The target is a putative helix-turn-helix transcriptional regulator from Sphingobium sp. TKS, or possibly one domain of it.

Target sequence: MATASRKISRRMGRPRNKDVDRRILTAAIELFVRAGWQDFVIEEVARRARVGKASIYLRWSDREALLRDALLAFFTPWPVVPTGSFREELQALVRAVLSELSADIGWSISRVQSDPDIPAGIAQLCRGLIAERVAVVERLVESAKQRGEIPADAPTRLIMETVTGAALGHAGLARYSEPAPHGRDDPDDFARTLVDFLYPAFCRSSG

The starting design is a 66-residue minibinder: MTEEERYERNVEELLERAEEAARTGDFESLREAVYEAMRRGEIRPRDGFSLLHLARYLRAAYEARR

Backbone model:
Amino acid sequence: MATASRKISRRMGRPRNKDVDRRILTAAIELFVRAGWQDFVIEEVARRARVGKASIYLRWSDREALLRDALLAFFTPWPVVPTGSFREELQALVRAVLSELSADIGWSISRVQSDPDIPAGIAQLCRGLIAERVAVVERLVESAKQRGEIPADAPTRLIMETVTGAALGHAGLARYSEPAPHGRDDPDDFARTLVDFLYPAFCRSSG
Amino acid sequence: MTEEERYERNVEELLERAEEAARTGDFESLREAVYEAMRRGEIRPRDGFSLLHLARYLRAAYEARR
């Protein structure tokens, strides 16, 4: 009886293992954002996830493998639905970025970019994840060009960098902004205001 | 000096360095300064990340004006 019980007790893929994995991955990404790579240690992930270290080592060979899976689980495409109005699509993009940055998990790529000793494999993974998001924005811009909403030679990369960069700055440094000295701006209001400010620049033909 | 005032001074010092990095293109020195400030608890990680993104945006603006 005991021998048979030993043989079957820890099969991977049981439905409840997904809940444990999710707790571990959430704890991992939150710790990584707050503490950085050098202080990203398995013992602290285990403590935050309220699991034993053995549970983590059964699933991931080392902390790099753990972080890789945490990034894959949480760094997903922005949920921007094409509407046929580039102005509305850009506003939805700004809202999606701000929503993501409202939680620590949303800053994970920024942590990768800020830390000096990030493993090459993690840096490469993040470049690929960013490239997937870039492709989504490129499709939105290309569709807008084909609809005639912006010039065919509109600078796709600059549009994306300007819109997302402003959202990143707003999310982290918003209290130093004069328009909202007592609190945070409404994300919908910021998205509308930013796009209204930038959109004329996107409509200018470079020649 | 209050804790709030000290924090604001810490951010202002790094913003000045971010503006210099945007003008010169020396982002490695800025990244190191921001990283050490975050590690010492002098700025919150989110503010550090935002400073680094802002500097790169400002660099692009400087280059566009040339």
């Amino acid at each position: 009886m005991a021998t048979a019980s030993r043989k079957i007790s820890r099969r991977m893929g049981r439905p409840r293992n997904k809940d444990v994995d999710r707790r571990i991955l959430t704890a991992a990404i939150e710790l990584f954002v707050r503490a950085g790579w050098q202080d990203f240690v398995i013992e602290e992930v285990a403590r935050r996830a309220r699991v034993g270290k053995a549970s983590i080592y059964l699933r991931w060979s080392d902390r790099e493998a753990l972080l890789r899976d945490a990034l894959l689980a949480f760094f997903t495409p922005w949920p921007v639905v094409p509407t046929g109005s580039f102005r509305e699509e850009l506003q939805a993009l700004v809202r999606a970025v701000l929503s993501e940055l409202s939680a620590d998990i949303g800053w994970s790529i920024s942590r990768v970019q800020s830390d000096p000793d990030i493993p090459a494999g993690i840096a490469q993974l993040c470049r690929g994840l960013i490239a997937e998001r870039v492709a989504v924005v490129e499709r939105l811009v290309e569709s807008a060009k084909q609809r005639g909403e912006i010039p065919a030679d509109a600078p796709t990369r600059l549009i994306m960098e300007t819109v997302t960069g402003a959202a990143l700055g707003h999310a982290g440094l918003a209290r130093y902004s004069e328009p909202a000295p007592h609190g945070r701006d409404d994300p919908d209001d910021f998205a509308r205001t930013l796009v209204d400010f930038l959109y004329p620049a996107f409509c200018r033909s470079s020649g | 000096m209050t804790e709030e005032e000290r924090y604001e001074r810490n951010v202002e010092e790094l913003l000045e360095r971010a503006e210099e990095a945007a003008r010169t293109g020396d982002f490695e020195s800025l990244r190191e300064a921001v990283y050490e400030a975050m590690r010492r608890g002098e700025i919150r990680p989110r503010d550090g990340f935002s400073l680094l993104h802002l500097a790169r945006y400002l660099r692009a603006a400087y280059e566009a004006r040339r």

The site is mostly helical, taking in the target's Val33 to Ala35, a stretch from Leu101 to Pro116, and another from Gly169 to Tyr176. All structures and binding outcomes here are computed, not measured. Each design is made from, and compared with, the best so far, called the parent. Mutations are always in the binder.

## Design 1: His53Phe

What does His53Phe do in helix 3?

Result: It is predicted to be harmless, with no clear gain. Histidine hydrogen-bonds to the target's Ser110 and touches Leu168. Phenylalanine gives up the bond but rests against both Leu168 and Gly169, perhaps an even trade. The parent stays.

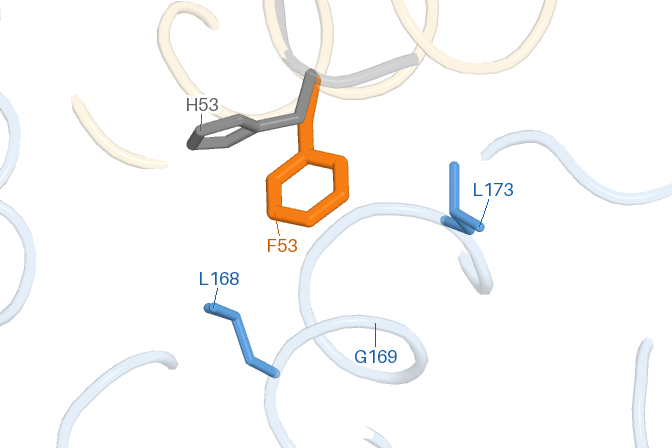
His53Phe near Leu168, Gly169 and Leu173, with the old binder overlaid on the new pose; the old side chain is gray, the new orange and target residues blue. Throughout, dashed lines are the polar contacts of just the one model drawn; the text goes by what most predictions agree on, which may be fewer bonds.

## Design 2: Phe49Tyr

What happens when Phe49Tyr adds a hydroxyl in helix 3?

Result: The mutation is expected to enhance affinity greatly. Phenylalanine lies against the target's Trp107, Ser110 and Arg111. Tyrosine still packs against Trp107 and Arg111, reaches Val33, and hydrogen-bonds to Arg111 and the Val33 backbone. The hydroxyl seems to tie separate target helices to one ring. This becomes the parent.

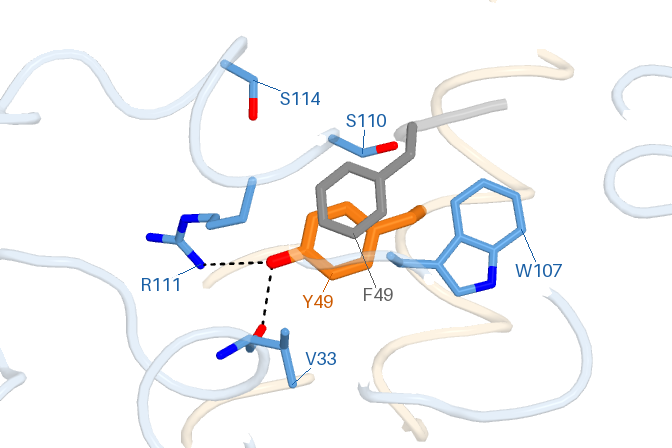
Phe49Tyr with the target's Val33, Trp107, Ser110 and Arg111.

## Design 3: Tyr35Phe

And when Tyr35Phe removes a hydroxyl in helix 2?

Result: This is a better predicted binder. Tyrosine touches the target's Arg111 and hydrogen-bonds to Ser114, while phenylalanine simply packs against both. Those bonds may not have repaid the cost of taking the hydroxyl out of water. Phe35 is carried forward.

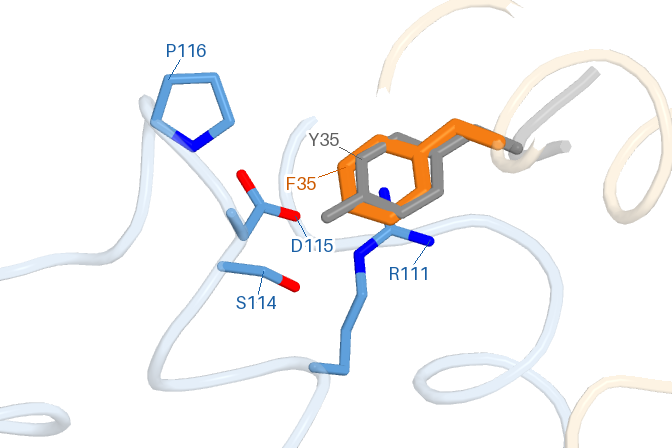
Tyr35Phe beside the target's Arg111, Ser114, Asp115 and Pro116.

## Design 4: Arg44Asn

How does Arg44Asn fare in the loop before helix 3?

Result: Predicted affinity falls sharply. Arginine forms a salt bridge with the target's Asp104, whereas the shorter, neutral asparagine only grazes Asp104 and Arg34. Losing the charge pair is the likely cost, and Arg44 stays.

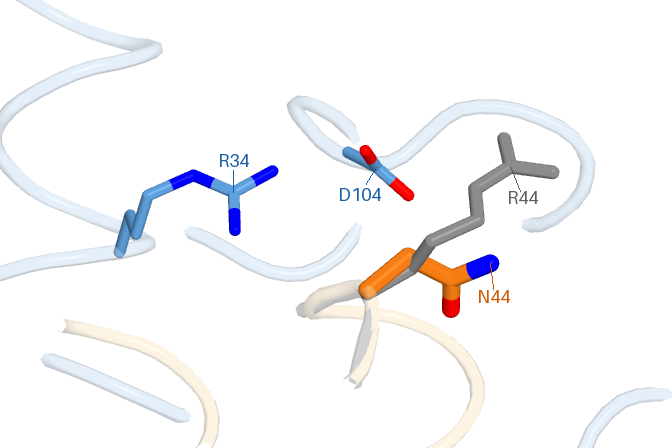
Arg44Asn with the target's Arg34 and Asp104.

## Design 5: Tyr49Phe + Tyr57Val

What comes of Tyr49Phe + Tyr57Val, both in helix 3?

Result: The pair makes a much poorer predicted binder and is dropped. Position 49 loses its hydrogen bonds to the target's Val33 and Arg111, while neither residue at 57 holds a steady contact. Design 2 points to the missing hydroxyl, though valine may contribute.

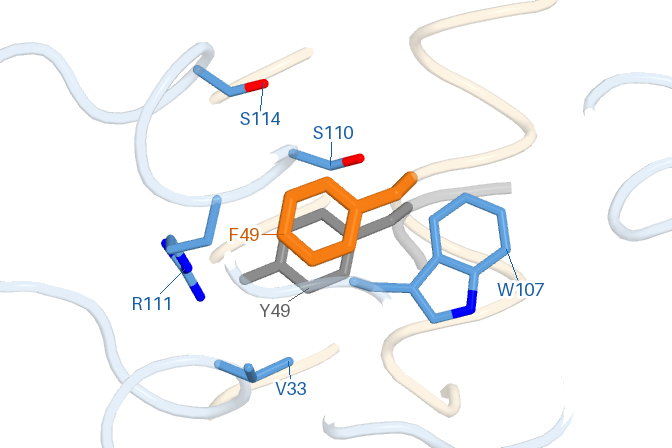
Tyr49Phe among the target's Val33, Trp107, Ser110 and Arg111.

## Design 6: Leu54Arg

What is the effect of a charge in helix 3, through Leu54Arg?

Result: It is predicted to be very harmful. Leucine packs against the target's Leu173, but arginine finds no lasting partner. The binder shifts, and its Asp47 and Leu51 lose hold of the target's Tyr176. This patch appears to need a nonpolar side chain, so Leu54 remains.

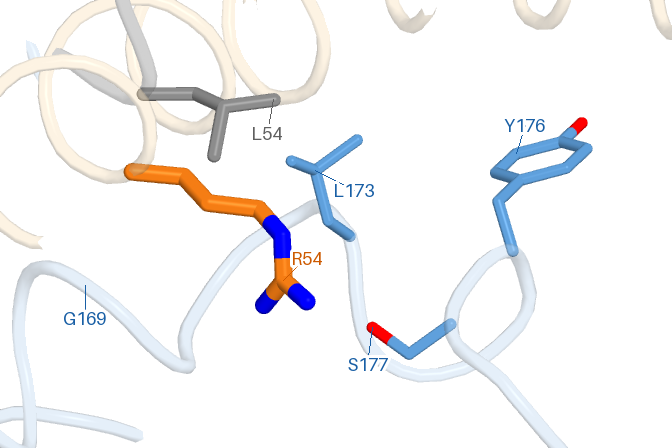
Leu54Arg near the target's Gly169, Leu173 and Tyr176.

## Design 7: Arg31Leu

How does helix 2 respond to Arg31Leu?

Result: The mutation is expected to reduce affinity severely and is set aside. Arginine lies along the target's Ser114 and Pro116, and with leucine the binder cannot be placed reliably. Arginine's reach or charge may matter, but these modest contacts do not explain so large a loss.

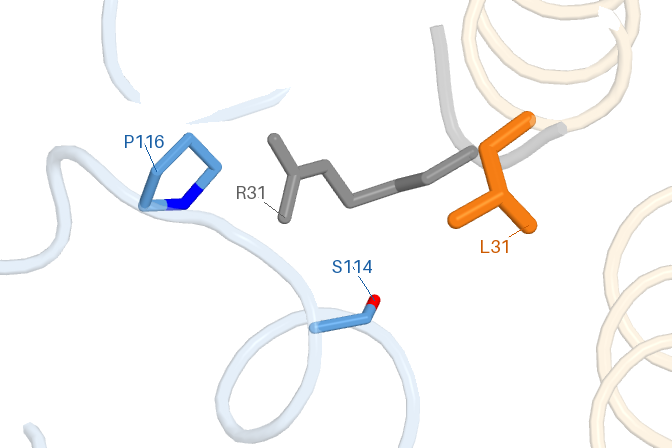
Arg31Leu beside the target's Ser114 and Pro116.

## Design 8: Arg31Trp + Arg46Leu

What if Arg31Trp + Arg46Leu replaces arginines in helices 2 and 3?

Result: Predicted binding is far weaker, and the parent stands. Arg31 had touched the target's Ser114 and Pro116, while Arg46 had packed against Trp107 and hydrogen-bonded to the Ser102 backbone. The variant has no trustworthy pose, and the blame cannot be divided.

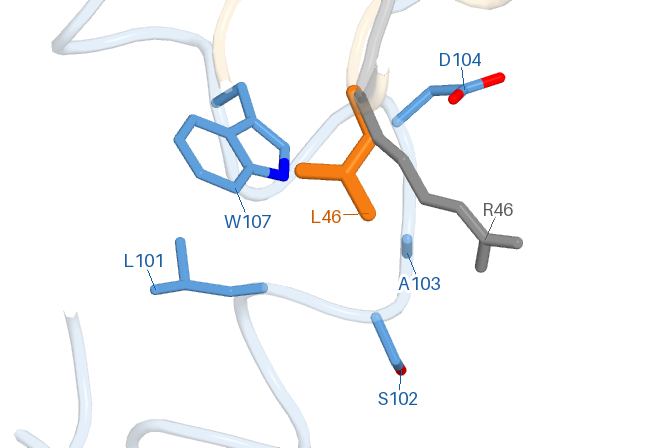
Arg46Leu near the target's Ser102, Asp104 and Trp107, with the variant overlaid on the earlier pose.

## Design 9: Glu32Arg + His53Phe

What does His53Phe do alongside Glu32Arg in helix 2?

Result: Together they are predicted to be helpful, and both enter the parent. Position 32 makes no steady contact before or after. Position 53 leaves the target's Trp107 and Ser110 to lie against Gly169, Gly172 and Leu173, where the glycines plausibly leave room for a flat ring. His53Phe alone was neutral in an earlier parent, so neither mutation can claim the gain.

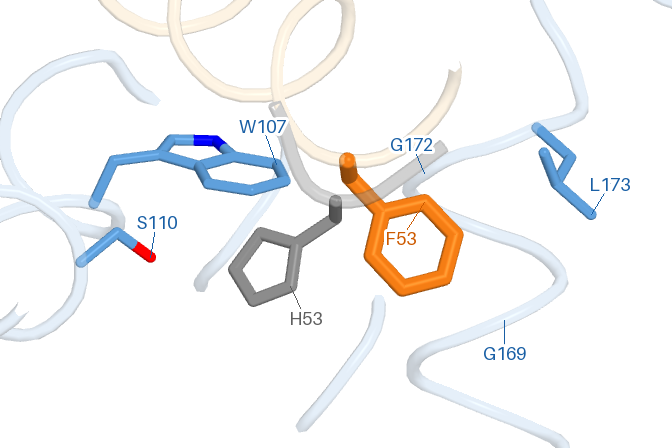
His53Phe with the target's Trp107, Ser110, Gly169, Gly172 and Leu173.

## Design 10: Arg46Ile

What follows from Arg46Ile, near the start of helix 3?

Result: Expected affinity drops steeply. Isoleucine keeps the contact with the target's Trp107 and the main-chain bond to Asp104, but cannot supply arginine's hydrogen bond to the Ser102 backbone. The binder's Glu8 also loses its salt bridge to the target's Arg175. Packing alone seems insufficient, and Arg46 is kept.

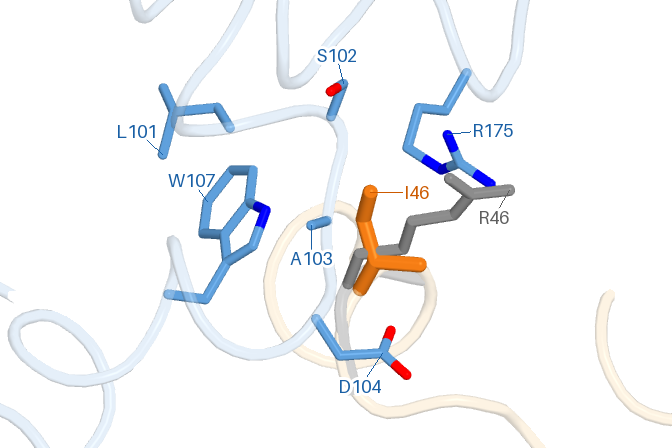
Arg46Ile among the target's Ser102, Asp104, Trp107 and Arg175.

## Design 11: Pro45Lys

What about the neighboring mutation, Pro45Lys?

Result: This is a far poorer predicted binder, with no dependable pose. Proline nestles against the target's Val33, Arg34 and Asp104, and its rigid ring may also help start helix 3. A long, flexible lysine probably serves neither role. Pro45 stays.

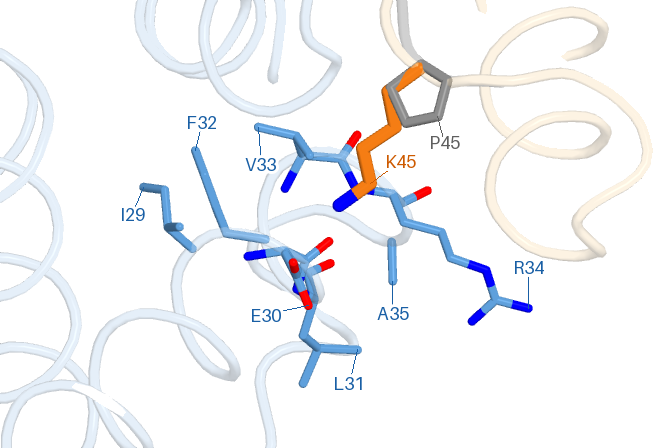
Pro45Lys near the target's Val33 and Arg34, with the variant overlaid on the earlier pose.

## Design 12: Tyr57Arg

How does Tyr57Arg play out farther along helix 3?

Result: It is predicted to be highly harmful and is discarded. In this parent, tyrosine touches the target's Leu173. Arginine instead meets the target's Met12 and Leu72 in a shifted pose, and the binder's Ser50 loses its hydrogen bond to Tyr176. As at position 54, charge seems unwelcome beside Leu173.

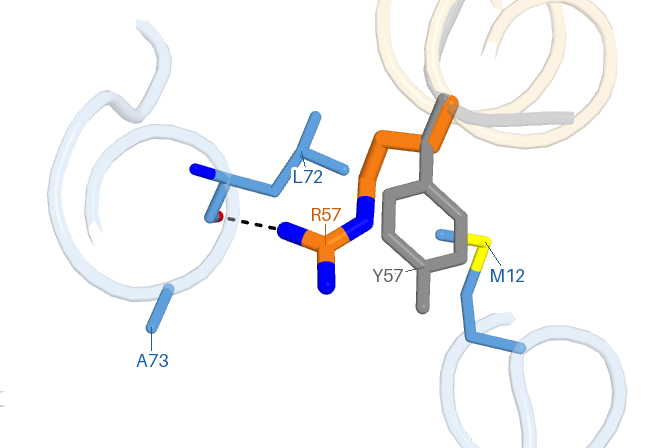
Tyr57Arg near the target's Met12 and Leu72, with the old binder overlaid on the new pose.

## Design 13: Arg39Lys

What changes with Arg39Lys in helix 2?

Result: The swap is predicted to be harmless but no improvement, so Arg39 remains. Both residues make a backbone-to-backbone hydrogen bond with the target's Arg34. Lysine loses contact with the target's Ala35 and gains a salt bridge to its Asp39, which may balance out.

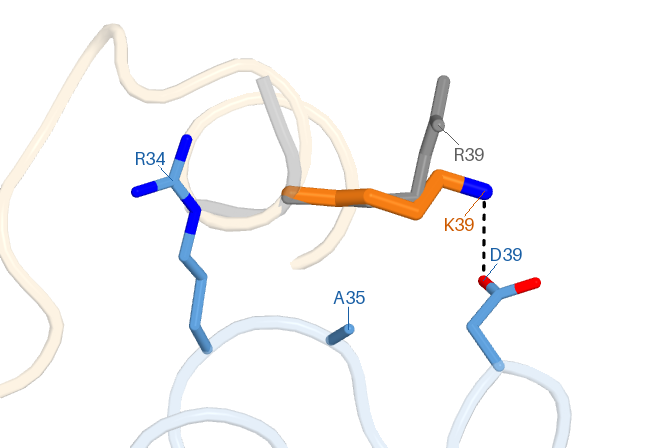
Arg39Lys with the target's Arg34, Ala35 and Asp39.

## Design 14: Phe35His + Asp47Leu

What does Phe35His + Asp47Leu do across helices 2 and 3?

Result: The combination is expected to reduce affinity greatly, and its pose is uncertain. Phe35 had packed against the target's Arg111, Ser114 and Asp115, and Asp47 had formed a salt bridge with Arg175. Either the more polar ring or the missing charge could be responsible. Neither is adopted.

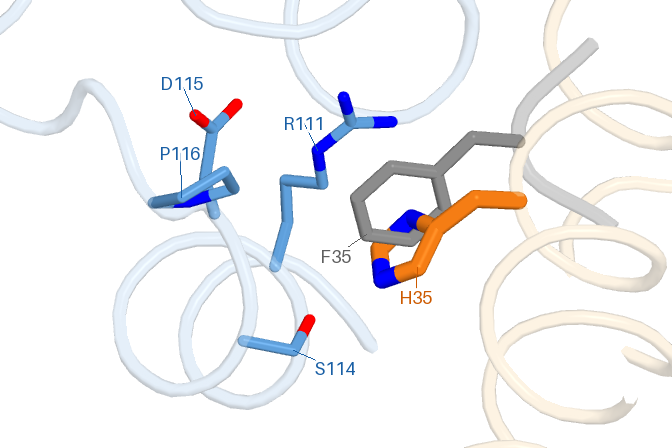
Phe35His near the target's Arg111, Ser114 and Asp115, with the variant overlaid on the earlier pose.

## Design 15: Arg46Glu

What happens when Arg46Glu reverses a charge?

Result: The design is a much poorer predicted binder and is not kept. Glutamate still touches the target's Trp107 and gains a salt bridge to Arg175, but the bonds to Ser102 and Asp104 disappear. The binder's Glu8 loses Arg175, and Tyr49 loses its bond to Arg111. The new charge pair appears to displace more useful interactions.

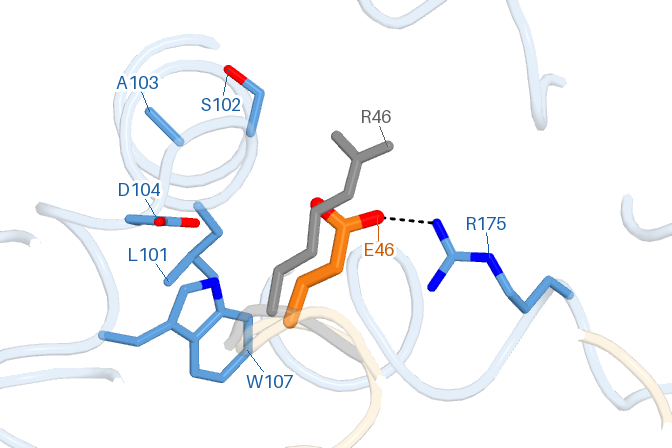
Arg46Glu among the target's Ser102, Asp104, Trp107 and Arg175.

## Design 16: Arg39Ile + Tyr49Ile

How do the isoleucines of Arg39Ile + Tyr49Ile fare?

Result: They are predicted to be very harmful, and the binder takes a different pose. Position 39 loses the target's Arg34 and Ala35, while position 49 abandons Val33, Trp107 and Arg111 for Pro77 and Val136. Losing tyrosine is a plausible cause, though it is not isolated here. The parent is unchanged.

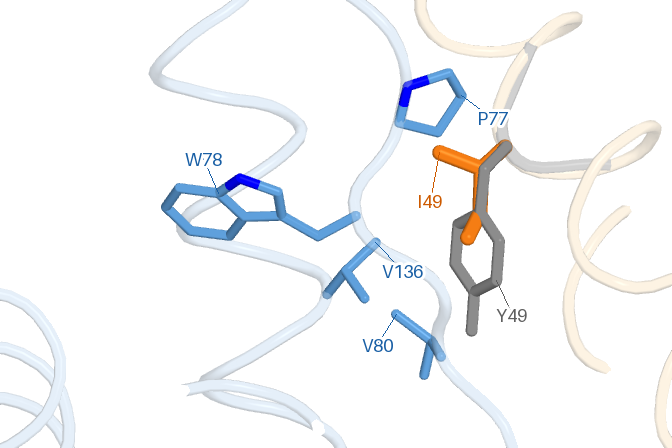
Tyr49Ile near the target's Pro77 and Val136, with the old binder overlaid on the new pose.

## Design 17: Leu51Asp

What does an acid bring to helix 3 in Leu51Asp?

Result: It is expected to reduce affinity, so Leu51 stays. Leucine packs against the target's Tyr176, whereas aspartate hydrogen-bonds to it and forms a salt bridge with Arg175. Meanwhile the binder's Glu8 loses Arg175 and Asp47 loses its bond to Tyr176. The new polar contacts seem merely to replace others, at the cost of nonpolar packing.

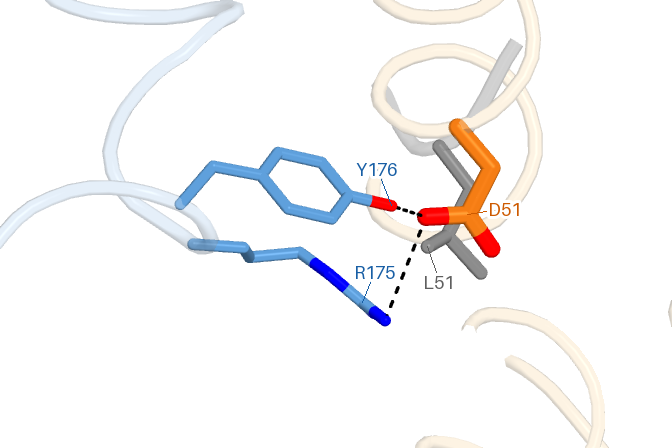
Leu51Asp beside the target's Arg175 and Tyr176.

## What the target wants

The best overall is design 9, carrying Glu32Arg + Tyr35Phe + Phe49Tyr + His53Phe. It is a far better predicted binder than the start, with a confidently modelled interface.

Final sequence: MTEEERYERNVEELLERAEEAARTGDFESLRRAVFEAMRRGEIRPRDGYSLLFLARYLRAAYEARR

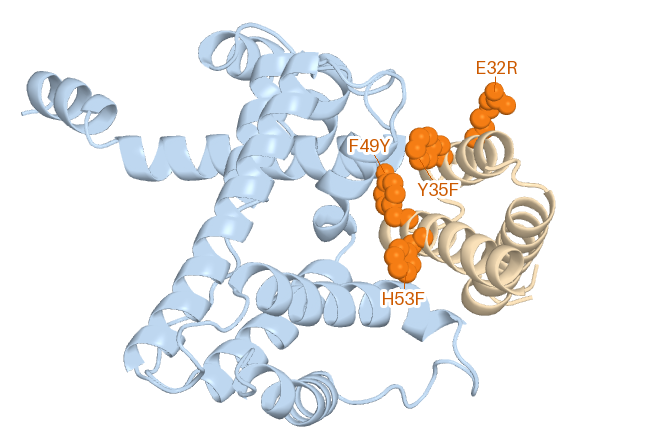
The final complex, with the target pale blue, the binder pale orange and the mutated side chains as orange spheres.

The predictions favor an interface built on the binder's helix 3. The clearest preference is tyrosine at 49, packing against the target's Trp107 and hydrogen-bonding to Val33 and Arg111. Nearby, they favor proline at 45, arginine at 44 facing the target's Asp104, and arginine at 46 reaching the Ser102 backbone.

Along the target's Gly169 to Tyr176, they favor leucines at binder positions 51 and 54 and tyrosine at 57, with phenylalanine at 53 less firmly supported. In helix 2, the preferences are arginine at 31, phenylalanine over tyrosine at 35, and arginine or lysine at 39.

The predictions argue against charges facing the target's Leu173 and Tyr176, and against replacing Arg31 or Arg46 with nonpolar residues. They also discourage extra acids near the target's Arg175, which the binder's Glu8 and Asp47 already engage. In these models, a new polar contact is worth little if it displaces an existing one.